# Side-chain swaps in a minibinder against a Tropicimonas DUF6647 protein

The target was a DUF6647 domain-containing protein from Tropicimonas, and the sequence used may cover only one domain.

Target sequence: MRWMLLAGLSASWPNCATADNCLFLSQSTHTVQVAEATDLWTWVTDKMEIDVEGKPPWICAVPEEILVSLRYGSDVSVPPAVGIEALYDSASRHVLVSDTWKGLDPASLSVLVHEFVHHAHAVTGRRFACAEHGEKEAYAVQAVWLKQWNLDLQTAIGIDDFTLLVLTTCSYYWF

Starting 78-residue minibinder: MSVEERFERNIELFRERLEKAREEYGDSYSRYHLRVEAPDEDGEEVVLEEEVDVPDGNESLLGNLVRMFGKKLRIEKL

The two are predicted to dock like this:
């Protein structure tokens, strides 16, 4: 009788227990299942020449305004900026994607490649002089992945050479 | 190089990128006033100001100024 009651209580929990890993932000976030995620993670770790056991990070869909707030702060008066498709949250070690992100083509999947490089940095304890230096490898690996589809950062996600320079240069260089 | 000279150099880099946008897309633009508060070589706060013309449809390029100059930057559309 005791085990049946305990099993009954466990069975009464939502079937989305693993999907609930994304609720740490708000009730408007949810887990996204990406069929390619394991293969992309393996590909990224192979390209980075690291031996990391484990699964790809959880992928959470998040309203775009939350991504903007996480990236720039809560009172951002920046004109329509470069779209924010995803972020890597180092505290939770989750990938956050915009709730408009679909992952239906090589360009959109390259966004996961980029964030998986950040996950690889986190799990291997990599440190950088600034956050922008960590972006160098993430964009480089993303560009290698895109090249398999005859794409580049400009055609896939609209990042030109000037924007790439700024994104990969420590902010203190500009003063 | 002084803080003023460095600021002007970096604004000129941004203007060179804007000129490429005008060649590809621009037959109209919006003007923006840029204001940055920064310490000079002696640690004294100075105000650095410029205006830039951004081709309409290319407003996302302003995000690069935020990345370059940080929270000390104020941008106002004129």

The target site was largely hydrophobic. It included helical Phe162, Thr163, Val166, Tyr173 and Trp174, loop residues Asp160 and Phe175, and a stretch from Tyr72 to Val82. The binder met it mainly with its two helices.

All structures and binding effects described here were computed, not measured. Each trial was built on and compared with the best design so far, the incumbent. Swaps always refer to the binder.

## p.Arg9Glu, p.Leu61Met and p.Phe69Leu

Together, p.Arg9Glu, p.Leu61Met and p.Phe69Leu were predicted to be neutral and were not kept. In helix 2, Met61 packed against target Phe162, whereas leucine had only grazed target Asp160 and Thr163. Glu9 gave up a marginal contact with target Tyr173, and the smaller loop residue Leu69 loosened its hold on target Phe175. Binder Phe7 and Leu13 gained aromatic partners, but binder Arg17 lost its salt bridge to target Asp160. Gains and losses may have cancelled.

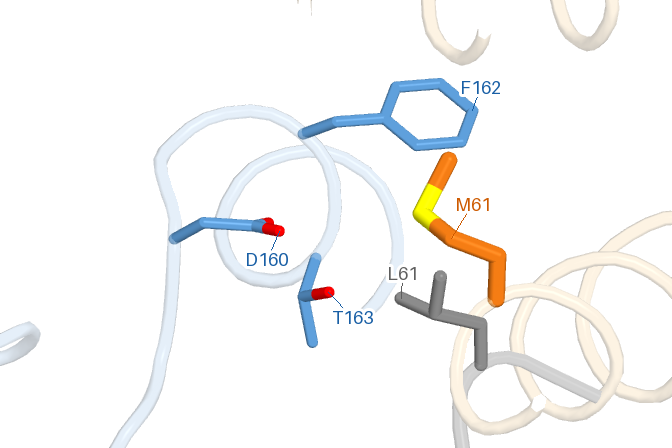
The p.Leu61Met swap near target Asp160, Phe162 and Thr163, with the old side chain gray, the new one orange and target residues blue. Only one of the repeated predictions is pictured each time, with dashes for its possible hydrogen bonds; the text follows the consensus of the predictions, so the two can differ.

## p.Val3Trp, p.Ala38Tyr and p.Met68Asn

With p.Val3Trp, p.Ala38Tyr and p.Met68Asn, the modelled interaction got far weaker. No reliable binding arrangement emerged. Met68, in helix 2, had rested on target Val166 and Trp174, unlikely partners for a short, polar asparagine. Large rings at positions 3 and 38 may also have crowded target Phe175, so no single swap could be blamed.

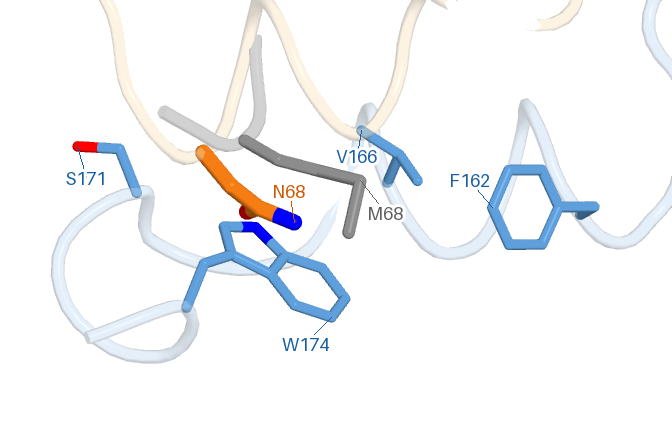
The p.Met68Asn swap, laid onto the earlier pose, with target Phe162, Val166, Ser171 and Trp174.

## p.Asn10Met, p.Leu13Trp and p.Val66Ala

The combination of p.Asn10Met, p.Leu13Trp and p.Val66Ala was predicted to be deleterious. In helix 1, Met10 packed on target Val166 and Trp174 but could not reproduce asparagine's hydrogen bond to the Trp174 backbone. Trp13 lay against target Asp160 and Phe162, and position 66 exchanged target Val78 for Tyr72. The binder shifted, and its Phe14, Arg17 and Asn64 all left target Phe162, perhaps displaced by the bulky tryptophan.

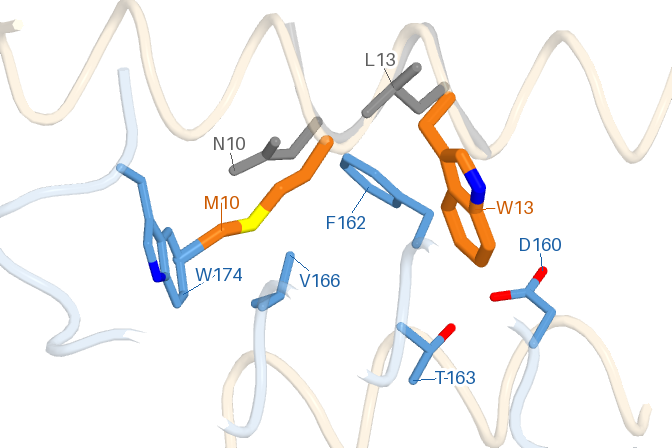
The p.Asn10Met and p.Leu13Trp swaps near target Phe162, Val166 and Trp174, with the old binder laid onto the new pose.

## p.Leu62Asp

On its own, p.Leu62Asp weakened the modelled interaction. Leu62, in helix 2, had packed against target Pro79, and the variant's placement was uncertain. A carboxylate is costly to strip of water, and a proline ring probably offered nothing in return.

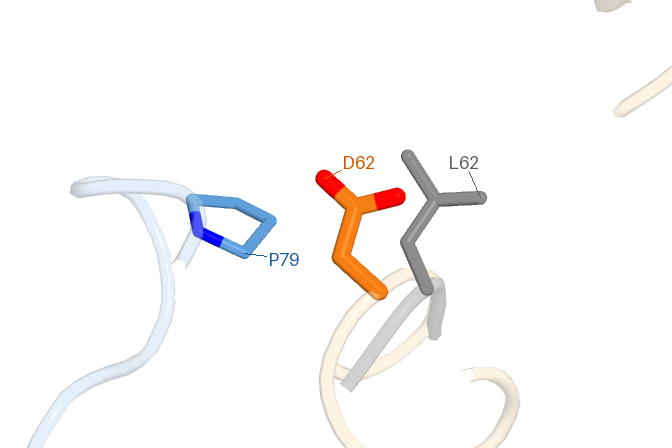
The p.Leu62Asp swap beside target Pro79.

## p.Met68Lys

The single swap p.Met68Lys was predicted to be strongly deleterious. The binder no longer docked convincingly. Lysine is long and flexible like methionine, but its charged tip presumably suited the nonpolar surface of target Val166 and Trp174 poorly.

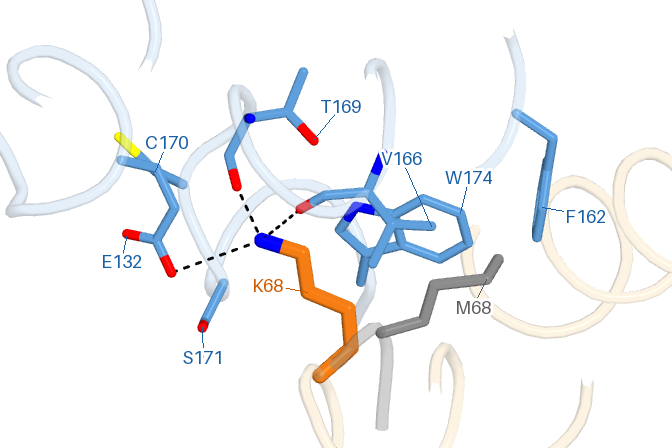
The p.Met68Lys swap among target residues including Phe162, Val166 and Trp174.

## p.Arg6Ile, p.Val36Ile, p.Leu61Lys and p.Val66Tyr

Introducing p.Arg6Ile, p.Val36Ile, p.Leu61Lys and p.Val66Tyr made the modelled interaction much weaker. Arg6 and Val36 had both packed on target Phe175, and Val66 on target Val78, while Leu61 had been peripheral. Added bulk at position 36 or 66 may have disturbed the fit, but without a dependable model of the complex the cause remained open.

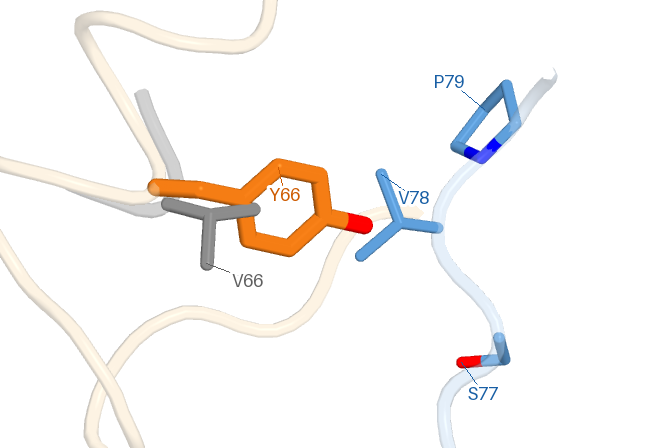
The p.Val66Tyr swap, laid onto the earlier pose, near target Ser77, Val78 and Pro79.

## p.Gly70Pro

The swap p.Gly70Pro was predicted to be beneficial, and this variant became the incumbent. Gly70, in the loop after helix 2, had made no lasting contact, and proline only brushed target Ser171 and Phe175. More changed in helix 1: binder Arg9 gained packing on target Tyr173 and a hydrogen bond to the target Trp174 backbone, and binder Leu13 settled against that tryptophan. Proline restricts backbone motion, so a stiffer loop may have seated the binder better.

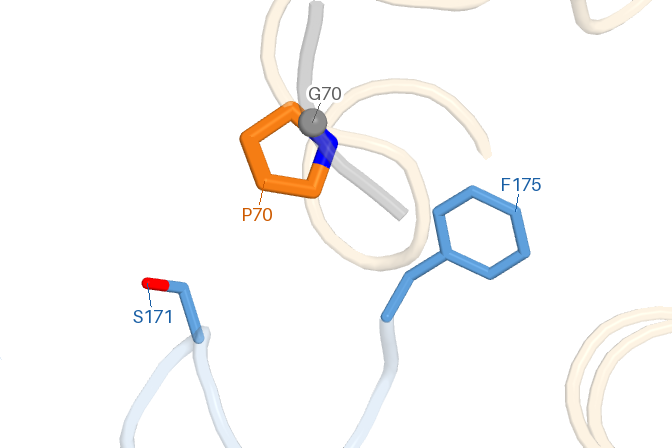
The p.Gly70Pro swap beside target Ser171 and Phe175.

## p.Met68Lys with Pro70

Repeated on the new incumbent, p.Met68Lys again left the modelled interaction far weaker. Met68 had by then been in contact with target Phe162 as well as Val166 and Trp174, and the lysine variant could not be placed with confidence. The repeat supported a need for a nonpolar side chain here.

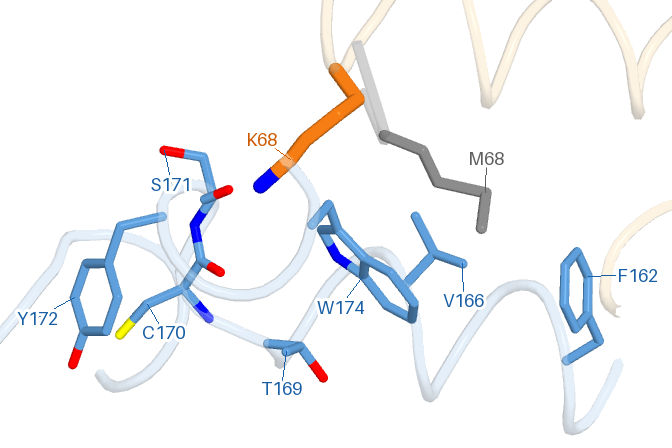
The p.Met68Lys swap, laid onto the earlier pose, with target residues including Phe162, Val166 and Trp174.

## p.Arg6Gln, p.Ala38Leu and p.Asn64Gln

The set p.Arg6Gln, p.Ala38Leu and p.Asn64Gln was predicted to be highly deleterious. Asn64, in helix 2, had hydrogen-bonded to target Thr163 while packing against it, Phe162 and Val166. Glutamine's extra carbon may have misplaced the amide. The other swaps altered packing partners of target Phe175, however, and no trustworthy pose was available to separate these explanations.

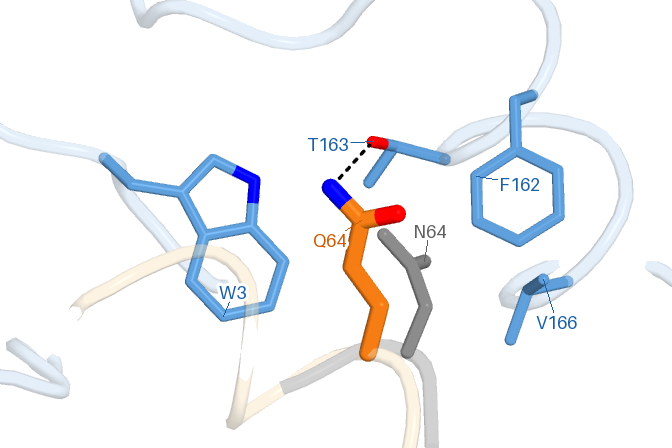
The p.Asn64Gln swap near target Trp3, Phe162, Thr163 and Val166.

## p.Ile11Leu, p.Asp53Glu, p.Leu61Met and p.Arg67Val

The modelled interaction got stronger with p.Ile11Leu, p.Asp53Glu, p.Leu61Met and p.Arg67Val, and all were carried forward. Positions 11 and 53 stayed clear of the target, and Met61 only grazed target Trp3. In helix 2, Arg67 had formed a salt bridge with target Glu132 but also sat near the like-charged target Arg71. Valine removed both interactions and kept the packing on target Val166, though not on Leu167.

Elsewhere, binder Phe7 and Pro70 packed on target Phe175, while binder Arg9, Leu13 and Phe14 lost some packing. Relief of repulsion was a plausible contributor, but p.Arg67Val was never tested alone.

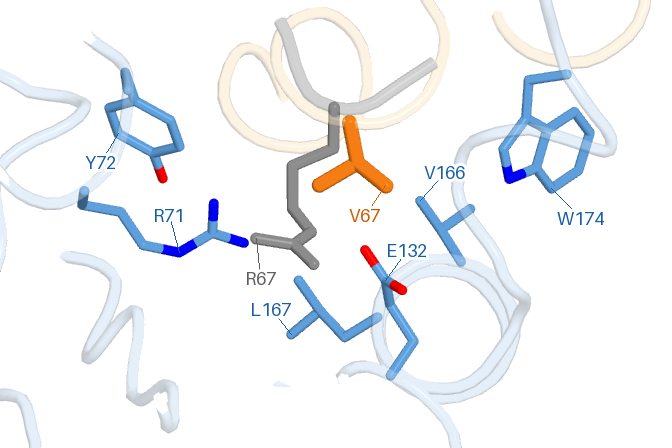
The p.Arg67Val swap with target residues including Arg71, Glu132, Val166 and Leu167.

## p.Met61Ile

The swap p.Met61Ile left the modelled interaction essentially unchanged, so methionine stayed. Isoleucine lost the faint contact with target Trp3 and formed no other, suggesting that this contact contributed little.

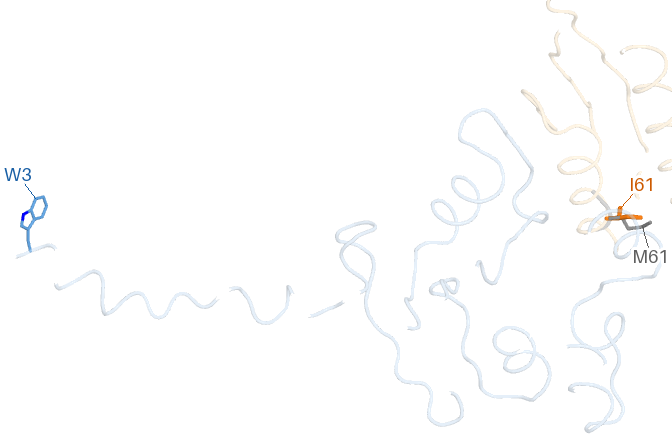
The p.Met61Ile swap near target Trp3.

## p.Arg9Lys, p.Val66Lys, p.Lys72Leu and p.Arg74Lys

A large weakening of the modelled interaction followed p.Arg9Lys, p.Val66Lys, p.Lys72Leu and p.Arg74Lys. Lys9 lacked arginine's hydrogen bonds to the backbone of target Tyr173 and Trp174, possibly because a guanidinium group can span acceptors that an amine cannot. Positions 72 and 74 lost their packing on target Asp75 and Ser77, respectively. Position 66 traded packing on target Tyr72 for a salt bridge with target Asp75, and the binder shifted. The new charge pair evidently did not offset the combined losses.

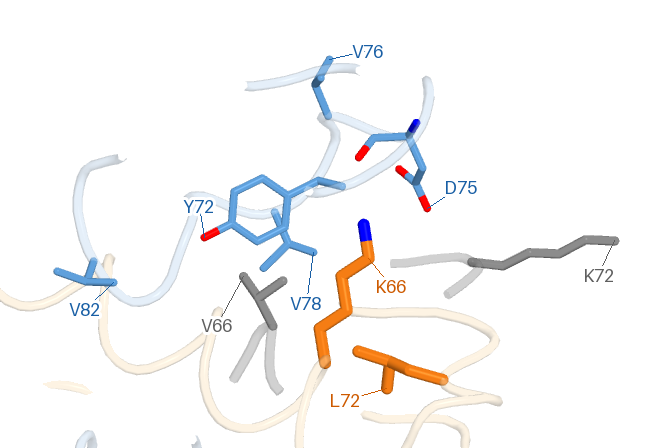
The p.Val66Lys and p.Lys72Leu swaps near target Tyr72, Asp75 and Val78.

## p.Asn10Phe, p.Ser60Met and p.Asn64Gly

Jointly, p.Asn10Phe, p.Ser60Met and p.Asn64Gly were predicted to be severely deleterious. No credible docking was found. Ser60 had touched target Trp3, and the asparagines had hydrogen-bonded to target Trp174 and Thr163. Neither phenylalanine nor glycine could supply those side-chain bonds, and glycine may also have destabilized helix 2.

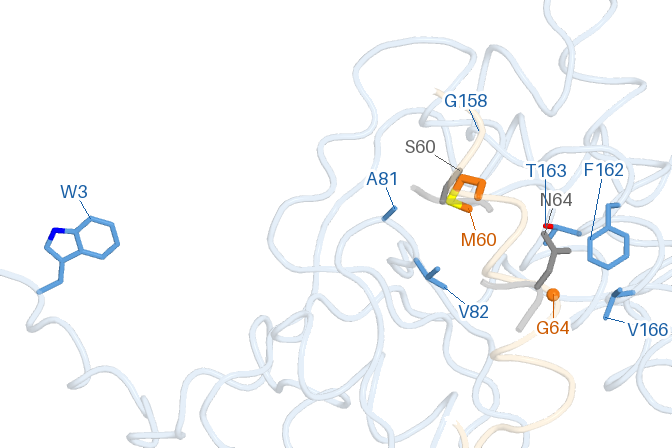
The p.Ser60Met and p.Asn64Gly swaps with target residues including Trp3, Phe162, Thr163 and Val166.

## p.Ile75Ala

Shortening a strand 3 side chain with p.Ile75Ala made the modelled interaction weaker. Ile75 had packed on target Val78 and Pro79 and formed a backbone hydrogen bond with target Ser77. Alanine retained only light contact with Ser77 and Val78, and the backbone bond from binder Leu73 to target Asp75 also disappeared. The branched side chain probably held the strand against the target loop.

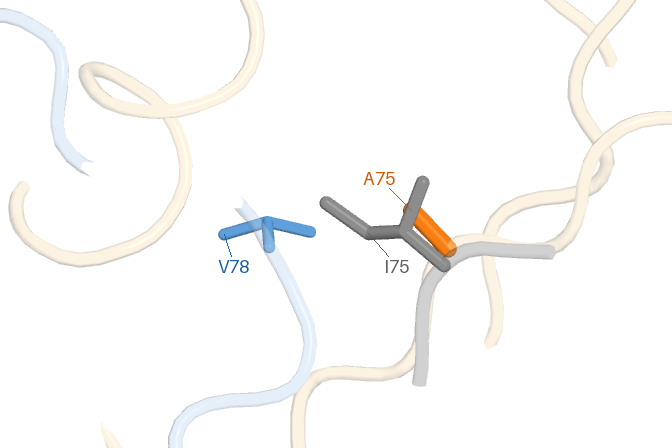
The p.Ile75Ala swap beside target Val78, with the old binder laid onto the new pose.

## p.Phe7Tyr, p.Gly57Glu and p.Lys72Gln

The combination of p.Phe7Tyr, p.Gly57Glu and p.Lys72Gln was predicted to be strongly beneficial and replaced the incumbent. In helix 1, Tyr7 only skimmed target Trp174 and Phe175, whereas phenylalanine had packed on Phe175. In the loops, Glu57 lost a faint contact with target Met1, and Gln72 no longer packed on target Asp75.

Binder Arg9 and Leu13 regained packing on target Tyr173 and Trp174, respectively, and binder Arg74 hydrogen-bonded to the target Asp75 backbone. Other contacts with target Trp174 and Phe175 were lost. These changes did not readily explain so large a gain, and no swap was isolated.

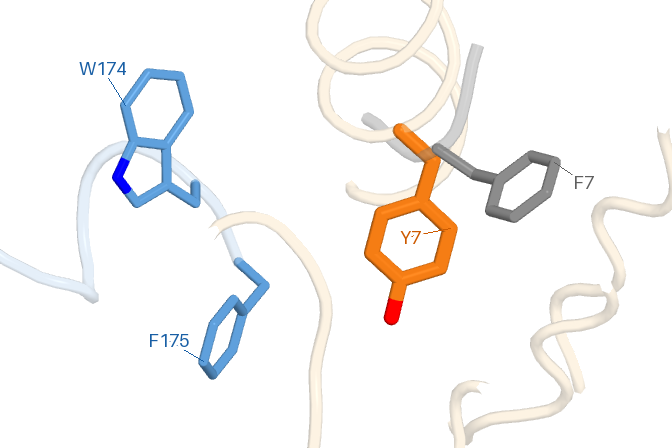
The p.Phe7Tyr swap beside target Trp174 and Phe175.

## The best design

The last incumbent was the best overall, with a confidently modelled interface and a far stronger predicted interaction than the start. It carried p.Phe7Tyr, p.Ile11Leu, p.Asp53Glu, p.Gly57Glu, p.Leu61Met, p.Arg67Val, p.Gly70Pro and p.Lys72Gln.

Final sequence: MSVEERYERNLELFRERLEKAREEYGDSYSRYHLRVEAPDEDGEEVVLEEEVEVPDENESMLGNLVVMFPKQLRIEKL

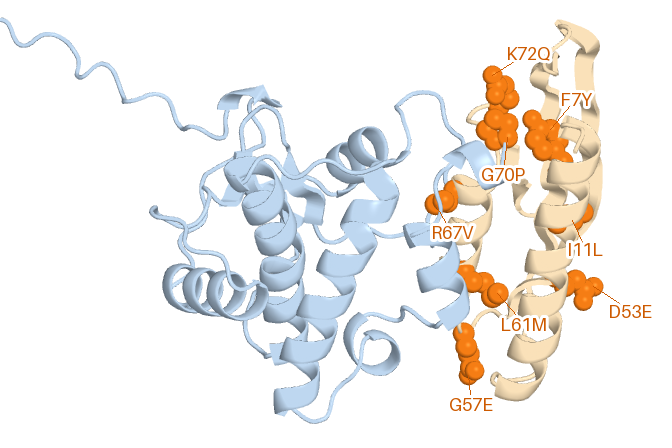
The whole final complex, with the target pale blue, the binder pale orange and side chains that differ from the start as orange spheres.

## What the predictions favored

Single swaps gave the clearest guidance. The predictions favored nonpolar Met68 against target Phe162, Val166 and Trp174, hydrophobic Leu62 and Ile75 against target Pro79, and a rigid Pro70 beside target Phe175. Position 61 accepted methionine or isoleucine about equally.

Grouped swaps gave more tentative support to short amides at binder positions 10 and 64, hydrogen-bonding to the target Trp174 backbone and Thr163. They also pointed to Arg9 at target Tyr173, and to compact valines at positions 66 and 67 against target Tyr72 and Val166. The best design's salt bridges lay at the edges, from binder Arg17 to target Asp160 and binder Lys71 to target Asp75.

The predictions argued against charge at position 62 or 68 and against trimming Ile75. Less certainly, they disfavored replacing either asparagine or adding bulk at position 38.